Mutations in a minibinder directed at the ArlS histidine kinase domain

The target was the histidine kinase domain of ArlS, a signal transduction protein of Staphylococcus aureus. The site was a helical surface near the start of the domain, with nonpolar side chains bordered by polar ones. All structures and effects described here were predicted, and none was measured.

Target sequence: DASHELRTPLQIIQGHLNLIQRWGKKDPAVLEESLNISIEEMNRIIKLVEELLELTKGDVNDISSEAQTVHINDEIRSRIHSLKQLHPDYQFDTDLTSKNLEIKMKPHQFEQLFLIFIDNAIKYDVKNKKIKVKTRLKNKQKIIEITDHGIGIPEEDQDFIFDRFYRVDKSRSRSQGGNGLGLSIAQKIIQLNGGSIKIKSEINKGTTFKIIF

Starting binder sequence: QSRIEQFIAQLRAARRLVRRRLKAFRENGGNPEIIAIAALLEGIFSALLEQILEIYREFKRER

A model of the two together, with the target as the first chain:
């Protein structure tokens, strides 16, 4: 999967460099178009490599002594405040339990985890633009739910959305910028910190990711 | 012409970034499979850079 995702943009670049070599002097339009495409594909490769290397950082340093008490509701409030500034057209609703929710983990891992799910929700809820974050304490389990009101995830895809490089939309929409690594990173962070994740989604009604620690 | 120079600069920067990240990752005991993929990518960037530099030299000579 990783080699396939890298192979395609590399082959596109190689093909366009060949076109430039054969026709670039004679046809300025070929030169311009092929360079633009090559630049875009190279940026895609760089982003993929950075995400791939970031995923493996979690593998190496998960049990670091830098784990600290994370106050879940406080972190969520802080992130939501910032997100409202970055996405003023989105409505962020919170329903946070008054009960104490704490977990021992690296603070940057919690931030990364939360932002991955929020970014995913924004990506797929471009019309309703309403995101709800809920926390609960149930049977000593610390539950975080992130709900969007977007297009939803087909039932046949729901078992696979956490796989590396998996995309629900298999069309080649490169303008969306996704590489299919975000949810696999989030799942890894959750697992390394003793948690689990569940999904509830319905087409045209939205998706809820339920993170349980 | 200047677009070729932009591409060369970006490719050099990308290779430099991959080299730095790969070095840091090896020193921190990263996943060998990911290290192998990153090393392969660094080599491919080097090959692409050589190709575009040869093209650039041909364009500068003008004949």
């Amino acid at each position: 999967d990783a080699s396939h995702e890298l192979r395609t943009p590399l082959q596109i670049i190689q093909g366009h460099l060949n076109l430039i070599q054969r026709w670039g002097k004679k046809d300025p339009a070929v030169l311009e178009e092929s360079l633009n495409i090559s630049i875009e594909e190279m940026n895609r490769i760089i982003k993929l490599v950075e995400e791939l290397l970031e995923l493996t950082k979690g593998d190496v340093n998960d049990i670091s002594s830098e784990a600290q008490t994370v106050h879940i509701n406080d972190e969520i409030r802080s992130r939501i405040h910032s997100l409202k500034q970055l996405h003023p057209d989105y409505q962020f609703d919170t329903d946070l339990t008054s009960k104490n929710l704490e977990i021992k983990m690296k603070p940057h891992q919690f931030e990364q985890l939360f932002l991955i799910f929020i970014d995913n929700a924004i990506k797929y809820d471009v019309k309703n633009k309403k995101i709800k974050v809920k926390t609960r304490l149930k049977n000593k389990q610390k539950i975080i739910e992130i709900t969007d009101h977007g297009i939803g995830i087909p039932e046949e895809d729901q078992d696979f959305i956490f796989d590396r490089f998996y995309r629900v939309d298999k069309s080649r929409s490169r303008s969306q910028g996704g590489n299919g690594l975000g949810l696999s990173i989030a799942q890894k962070i959750i697992q390394l910190n003793g948690g689990s994740i569940k999904i509830k989604s319905e087409i045209n009604k939205g998706t809820t990711f339920k993170i349980i620690f | 012409q200047s677009r070729i120079e932009q591409f060369i600069a970006q490719l050099r920067a990308a290779r430099r970034l991959v080299r730095r990240r790969l070095k840091a990752f090896r020193e921190n005991g990263g996943n060998p499979e990911i290290i192998a993929i990153a090393a392969l990518l660094e080599g491919i960037f080097s090959a692409l850079l050589e190709q575009i530099l040869e093209i650039y030299r041909e364009f500068k000579r003008e004949r």

The 63-residue binder contacted the site through two helices. Each variant was built on and compared with the template, the best design up to that point.

The first variant was L11F/L17V/F25Y/N31Q. Binder Leu11 had touched target Met42, binder Leu17 had grazed target Ile46 and Glu50, and binder Phe25 and Asn31 had met target Thr56, with Phe25 also reaching Leu53. Checked in silico, it looked like a wash and was dropped. Tyr25 and Gln31 formed hydrogen bonds to target Thr56 and Asp59, but lost packing on target Val49 and Leu53 may have offset them.

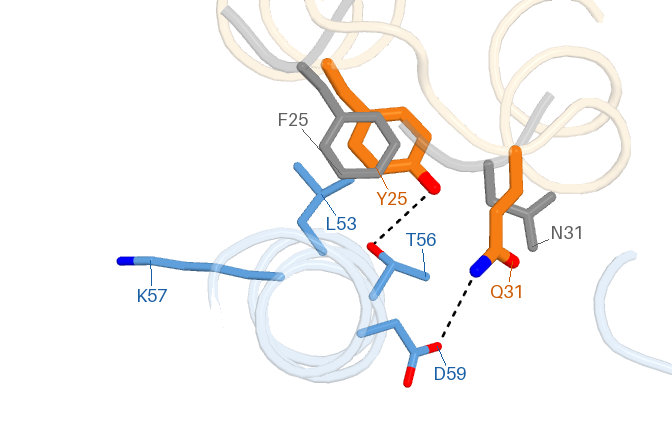
F25Y and N31Q near target Leu53, Thr56, Lys57 and Asp59, with old side chains gray, new ones orange and target residues blue. Throughout, dashed lines are the polar contacts of just the one model drawn; the description keeps to bonds found in a majority of the models.

In I4L/E58R, binder Ile4 had rested on target Leu31 and Leu35, and binder Glu58 had made a backbone hydrogen bond with target Lys25. The variant was predicted to associate about as readily as the template, which stayed. Leu4 kept both contacts, as befits a similar aliphatic residue, while Arg58 only brushed target Gln21.

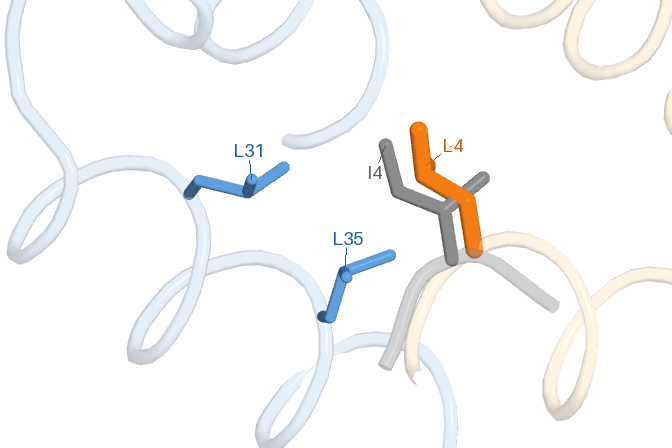
I4L near target Leu31 and Leu35.

I55H replaced a second-helix isoleucine lying against target Ile20 and Gln21. Put simply, the binder was predicted to stick less tightly, and the mutation was dropped. No reliable pose emerged; a polar imidazole probably suited this largely nonpolar contact poorly.

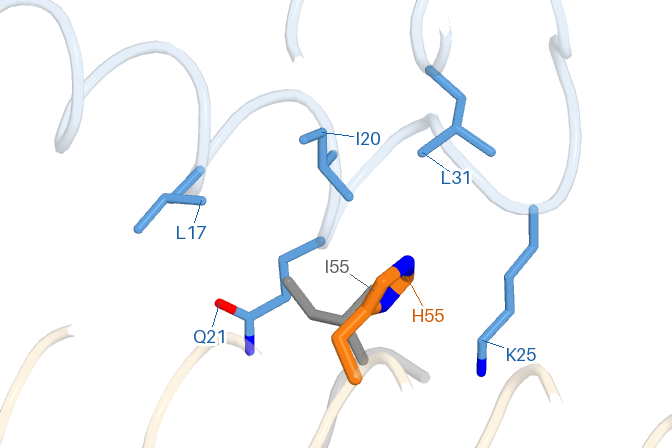
I55H near target Ile20 and Gln21.

In R3P/Q51R, binder Arg3 had formed a salt bridge with target Glu32 and a hydrogen bond to Asn36, while binder Gln51 had touched target Leu17 and bonded to Asn18. The computed verdict was stabilizing for binding, and this became the template. Pro3 gave up both polar contacts, but Arg51 kept those of glutamine and added a hydrogen bond to target Gln21. Its longer reach may explain the gain, although neither mutation was tried alone.

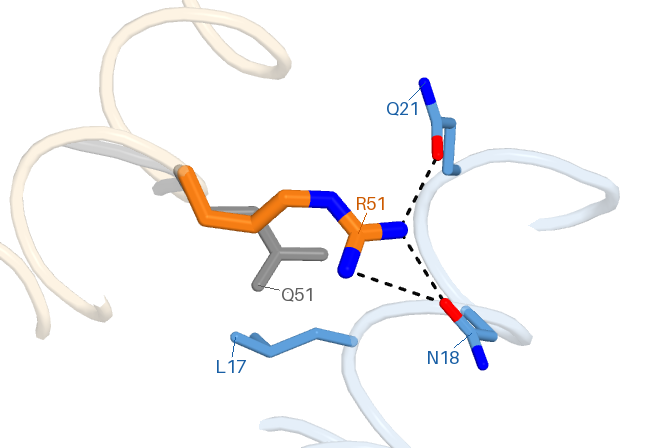
Q51R near target Leu17, Asn18 and Gln21.

F25Y/L48R/F59H/E62Q altered binder Phe25, on target Leu53 and Thr56; Leu48, on target Ile13; Phe59, on target Ile20, Gly24, Lys25 and Leu31; and Glu62, on target Lys25. The variant was predicted to be a far worse binder and was discarded. It had no dependable pose. Because Tyr25 had been tolerated earlier, charge or polarity at the nonpolar positions 48 and 59 was the likelier cause.

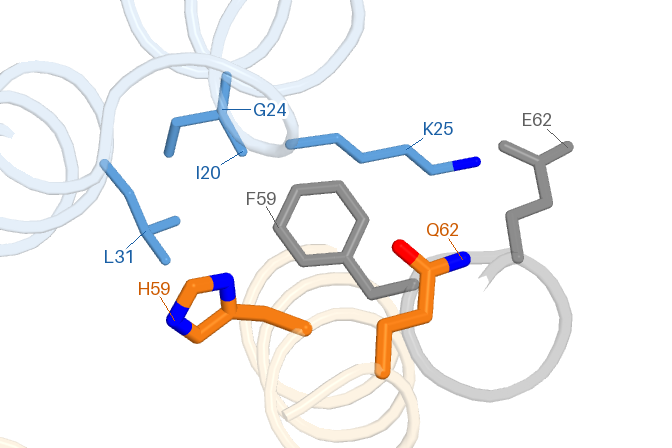
F59H and E62Q near target Ile20, Gly24, Lys25 and Leu31.

L48W enlarged the binder leucine that had touched target Ile13. Predicted binding was much higher, and the mutation was carried forward. Trp48 spread over target Leu10, Ile13, Gln14 and Leu17 and hydrogen-bonded to Gln14, while binder Gln10 gained bonds to target Asn43 and the Ile39 backbone. The broad indole apparently covered surface that leucine had left open, while also supplying a hydrogen-bond donor.

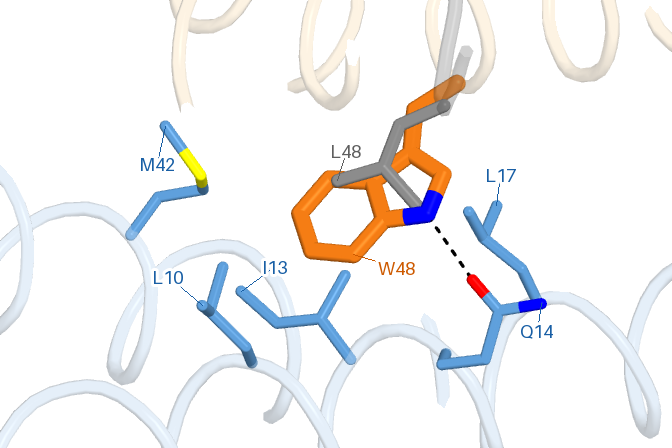
L48W near target Leu10, Ile13, Gln14, Leu17 and Met42.

In I4M/F25L/I34T/I55V, the old binder residues had touched, respectively, target Leu35; Leu53 and Thr56; Leu52 and Thr56; and Ile20 and Gln21. In silico this looked like an upgrade, and all four mutations entered the template. The pose shifted: Met4 and Val55 kept their partners, Leu25 disengaged, Thr34 only grazed target Leu53, and binder Arg51 settled against target Gln21. These contacts did not readily explain the improvement.

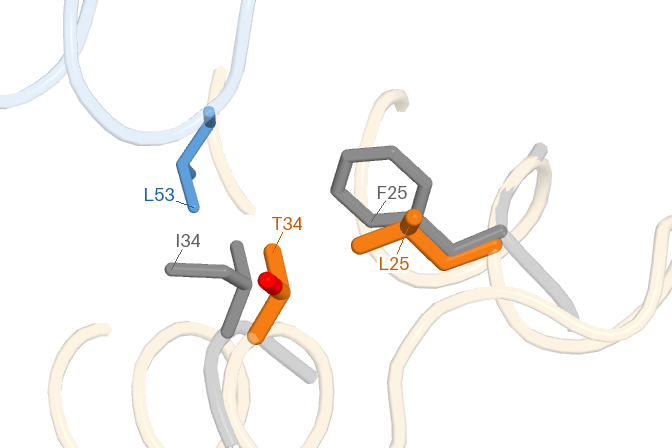
I34T and F25L near target Leu53, with the old binder laid onto the new pose.

In R16K/I37V/F45W/R51V, binder Arg16 had lacked a steady partner, Ile37 had touched target Leu52, Phe45 had lain on target Met42 and Ile45, and Arg51 had bonded to target Asn18 and Gln21. The variant was predicted to associate far less readily and was set aside. In a shifted pose, Trp45 traded target Met42 for Val49, and Val51 touched target Leu17 but could form no side-chain hydrogen bonds. The missing bonds or the bulkier ring could have been responsible.

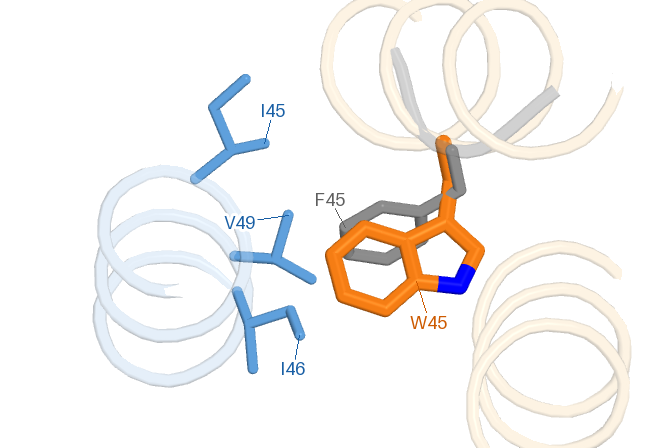
F45W near target Ile45, Ile46 and Val49, with the old binder laid onto the new pose.

P3A/F7Y/L17K/V55A changed binder Pro3, on target Leu35; Phe7, on target Leu35, Ser38 and Ile39; Leu17, without a steady partner; and Val55, on target Ile20 and Gln21. This binder was expected to stick much less tightly and was not kept. No convincing complex formed. A hydroxyl in the snug position 7 contact, or too little side chain at 55, may have contributed.

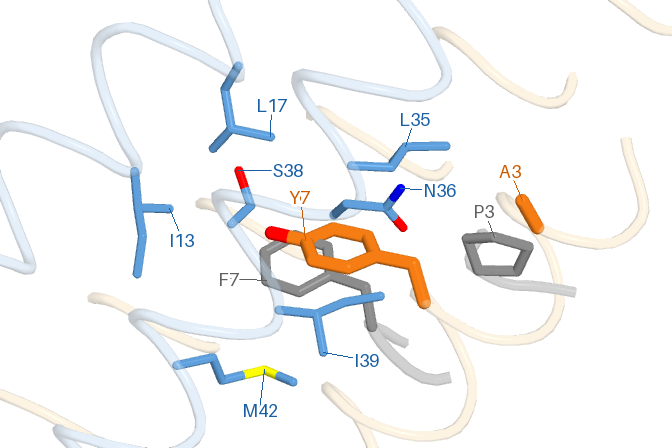
F7Y and P3A near target Leu35, Ser38, Ile39 and Met42.

V55M lengthened the binder residue facing target Ile20 and Gln21. The computed verdict was neutral for binding, so valine remained. Met55 kept both partners, with minor gains and losses nearby, suggesting room for more than one aliphatic shape.

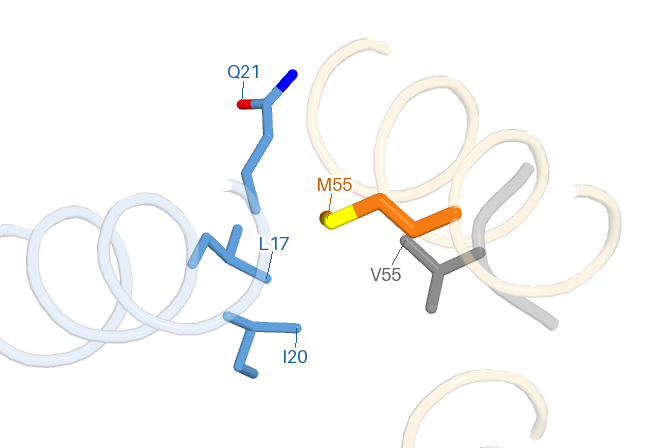
V55M near target Leu17, Ile20 and Gln21.

In F7I/R51Y/I52V/V55L, binder Phe7 had covered target Leu35, Ser38 and Ile39, and Arg51 had bonded to target Asn18 and Gln21. Binder Ile52 and Val55 had shared target Ile20, also touching Leu17 and Gln21, respectively. The variant was modelled as a far worse binder and was dropped. It found no reliable pose, possibly because the ring at 7 and the guanidinium at 51 were removed together.

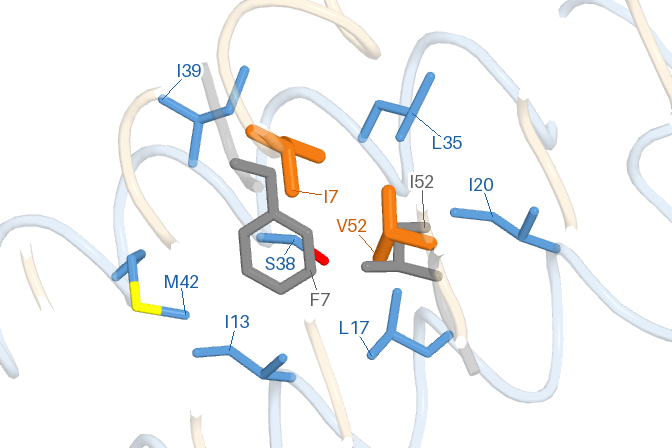
F7I and I52V near target Leu17, Ile20, Leu35, Ser38 and Ile39.

F7Y/Q10E/V18T/R20L again altered binder Phe7, along with Gln10, which had bonded to target Asn43 and the Ile39 backbone. Binder Val18 had grazed target Val49, and Arg20 had lacked a steady partner. Predicted binding was much lower, and the template stayed. The pose was unresolved. Tyr7 was again a suspect, as was glutamate, which cannot donate hydrogen bonds as glutamine does.

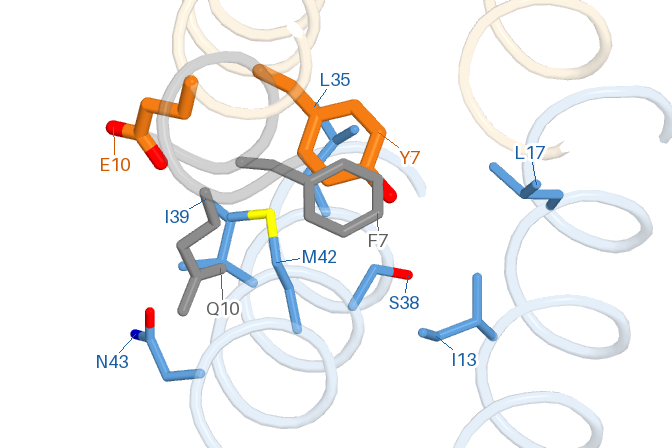
F7Y and Q10E near target Leu35, Ser38, Ile39, Met42 and Asn43.

R16D reversed the charge of a first-helix residue with no steady target contact. In silico, it looked about even with the template and was not adopted. Asp16 likewise made no lasting contact, which probably explained the indifference.

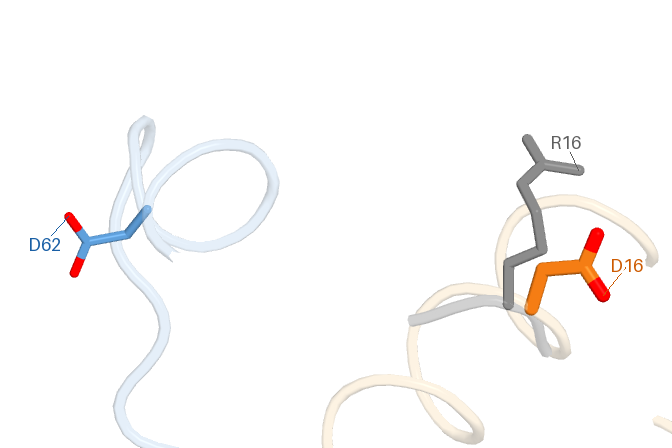
R16D shown with target Asp62.

In P3V/F7L/L11I/I44M, the old binder residues had touched, respectively, target Leu35; Leu35, Ser38 and Ile39; Met42; and Leu10. The variant was predicted to associate far less readily and was discarded. The pose shifted, and although the other replacements kept their partners, Leu7 left target Leu35 for Met42, and binder Gln10 lost target Ile39. The smaller residue at 7 may have unseated the first helix.

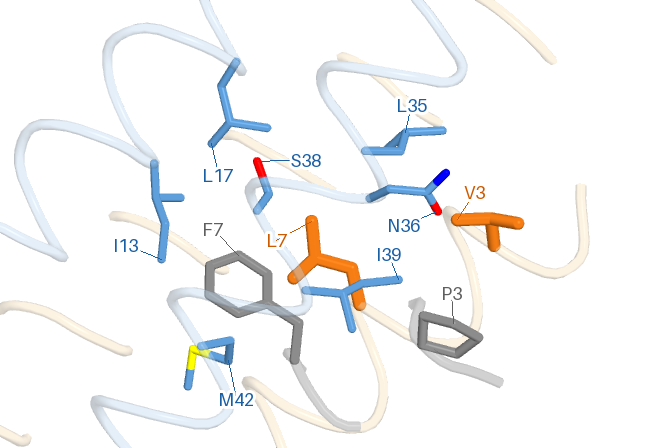
F7L and P3V near target Leu35, Ser38, Ile39 and Met42.

Q10F/R21Y/L41M/E62S replaced binder Gln10, bonded to target Ile39 and Asn43; Arg21, bonded to the target Leu53 backbone; Leu41, on target Leu6 and Leu10; and Glu62, salt-bridged to target Lys25. The binder was predicted to stick much less tightly, and the template was unchanged. In a shifted pose, Phe10 and Tyr21 packed without hydrogen bonds, Met41 lost target Leu10, and Ser62 disengaged. The added rings apparently could not compensate for these losses.

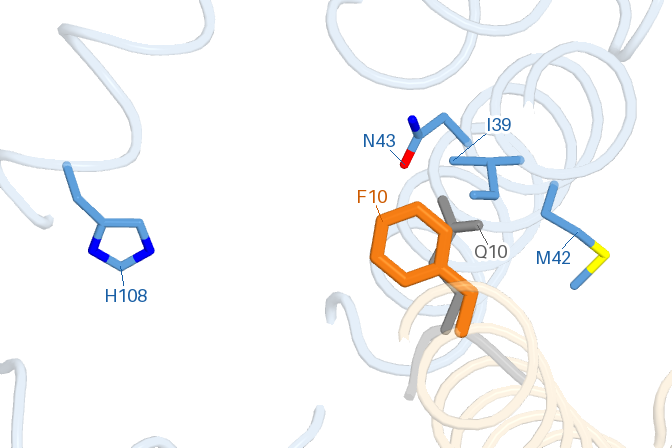
Q10F near target Ile39, Met42, Asn43 and His108.

In P3L/Q10K/R21N/A38L, binder Pro3 had touched target Leu35, Gln10 had bonded to target Ile39 and Asn43, Arg21 had bonded to target Leu53, and Ala38 had grazed that leucine. The computed verdict was stabilizing for binding, and all four were retained. The pose shifted, with Leu3 covering target Glu32, Leu35 and Asn36, and Lys10 lying along target Met42 and Ile46 while still bonding to Asn43. Asn21 and Leu38 stayed near target Leu53, and binder Phe7 and Trp48 both reached target Met42. Broader packing plausibly helped, but no mutation was isolated.

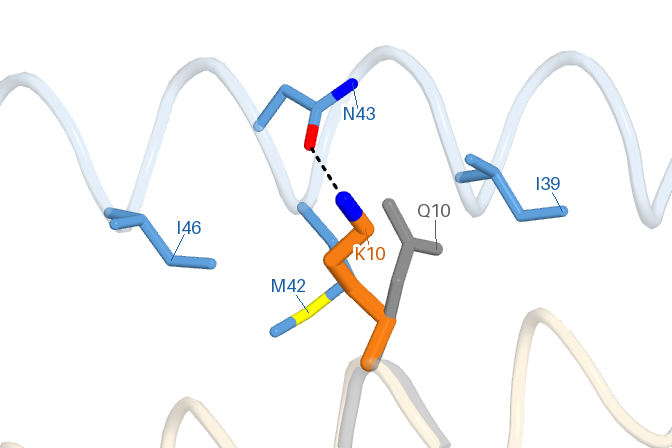
Q10K near target Ile39, Met42, Asn43 and Ile46, with the old binder laid onto the new pose.

This variant was the best overall, with a confidently modelled interface and far better predicted binding than the starting design.

Final binder sequence: QSLMEQFIAKLRAARRLVRRNLKALRENGGNPETIAILALLEGIFSAWLERILEVYREFKRER

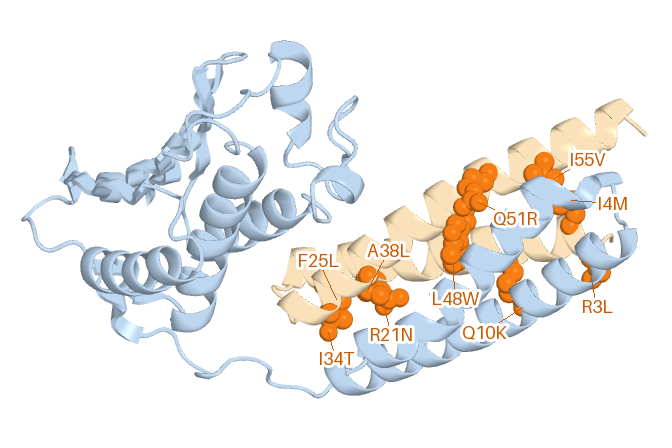
The final complex, with the target pale blue, the binder pale orange and side chains differing from the start as orange spheres.

The predictions favored nonpolar coverage of the target helices with hydrogen bonds at the margins. The clearest preference was for tryptophan at binder position 48, spanning target Leu10, Ile13, Gln14, Leu17 and Met42. Binder Phe7 and Phe45 also flanked target Met42, and aliphatic residues at 3 and 4 covered target Leu35. Evidence from combined mutations favored binder Arg51 facing target Asn18 and Gln21, and a flexible hydrogen-bond donor at 10 facing target Asn43. Binder Phe59, Glu58 and Glu62 surrounded target Lys25, although Glu58 appeared replaceable. Position 55 accepted isoleucine, valine or methionine, whereas histidine was disfavored. The predictions also argued against arginine at 48 and against replacing Phe7 or Arg51, though these changes were only seen alongside others.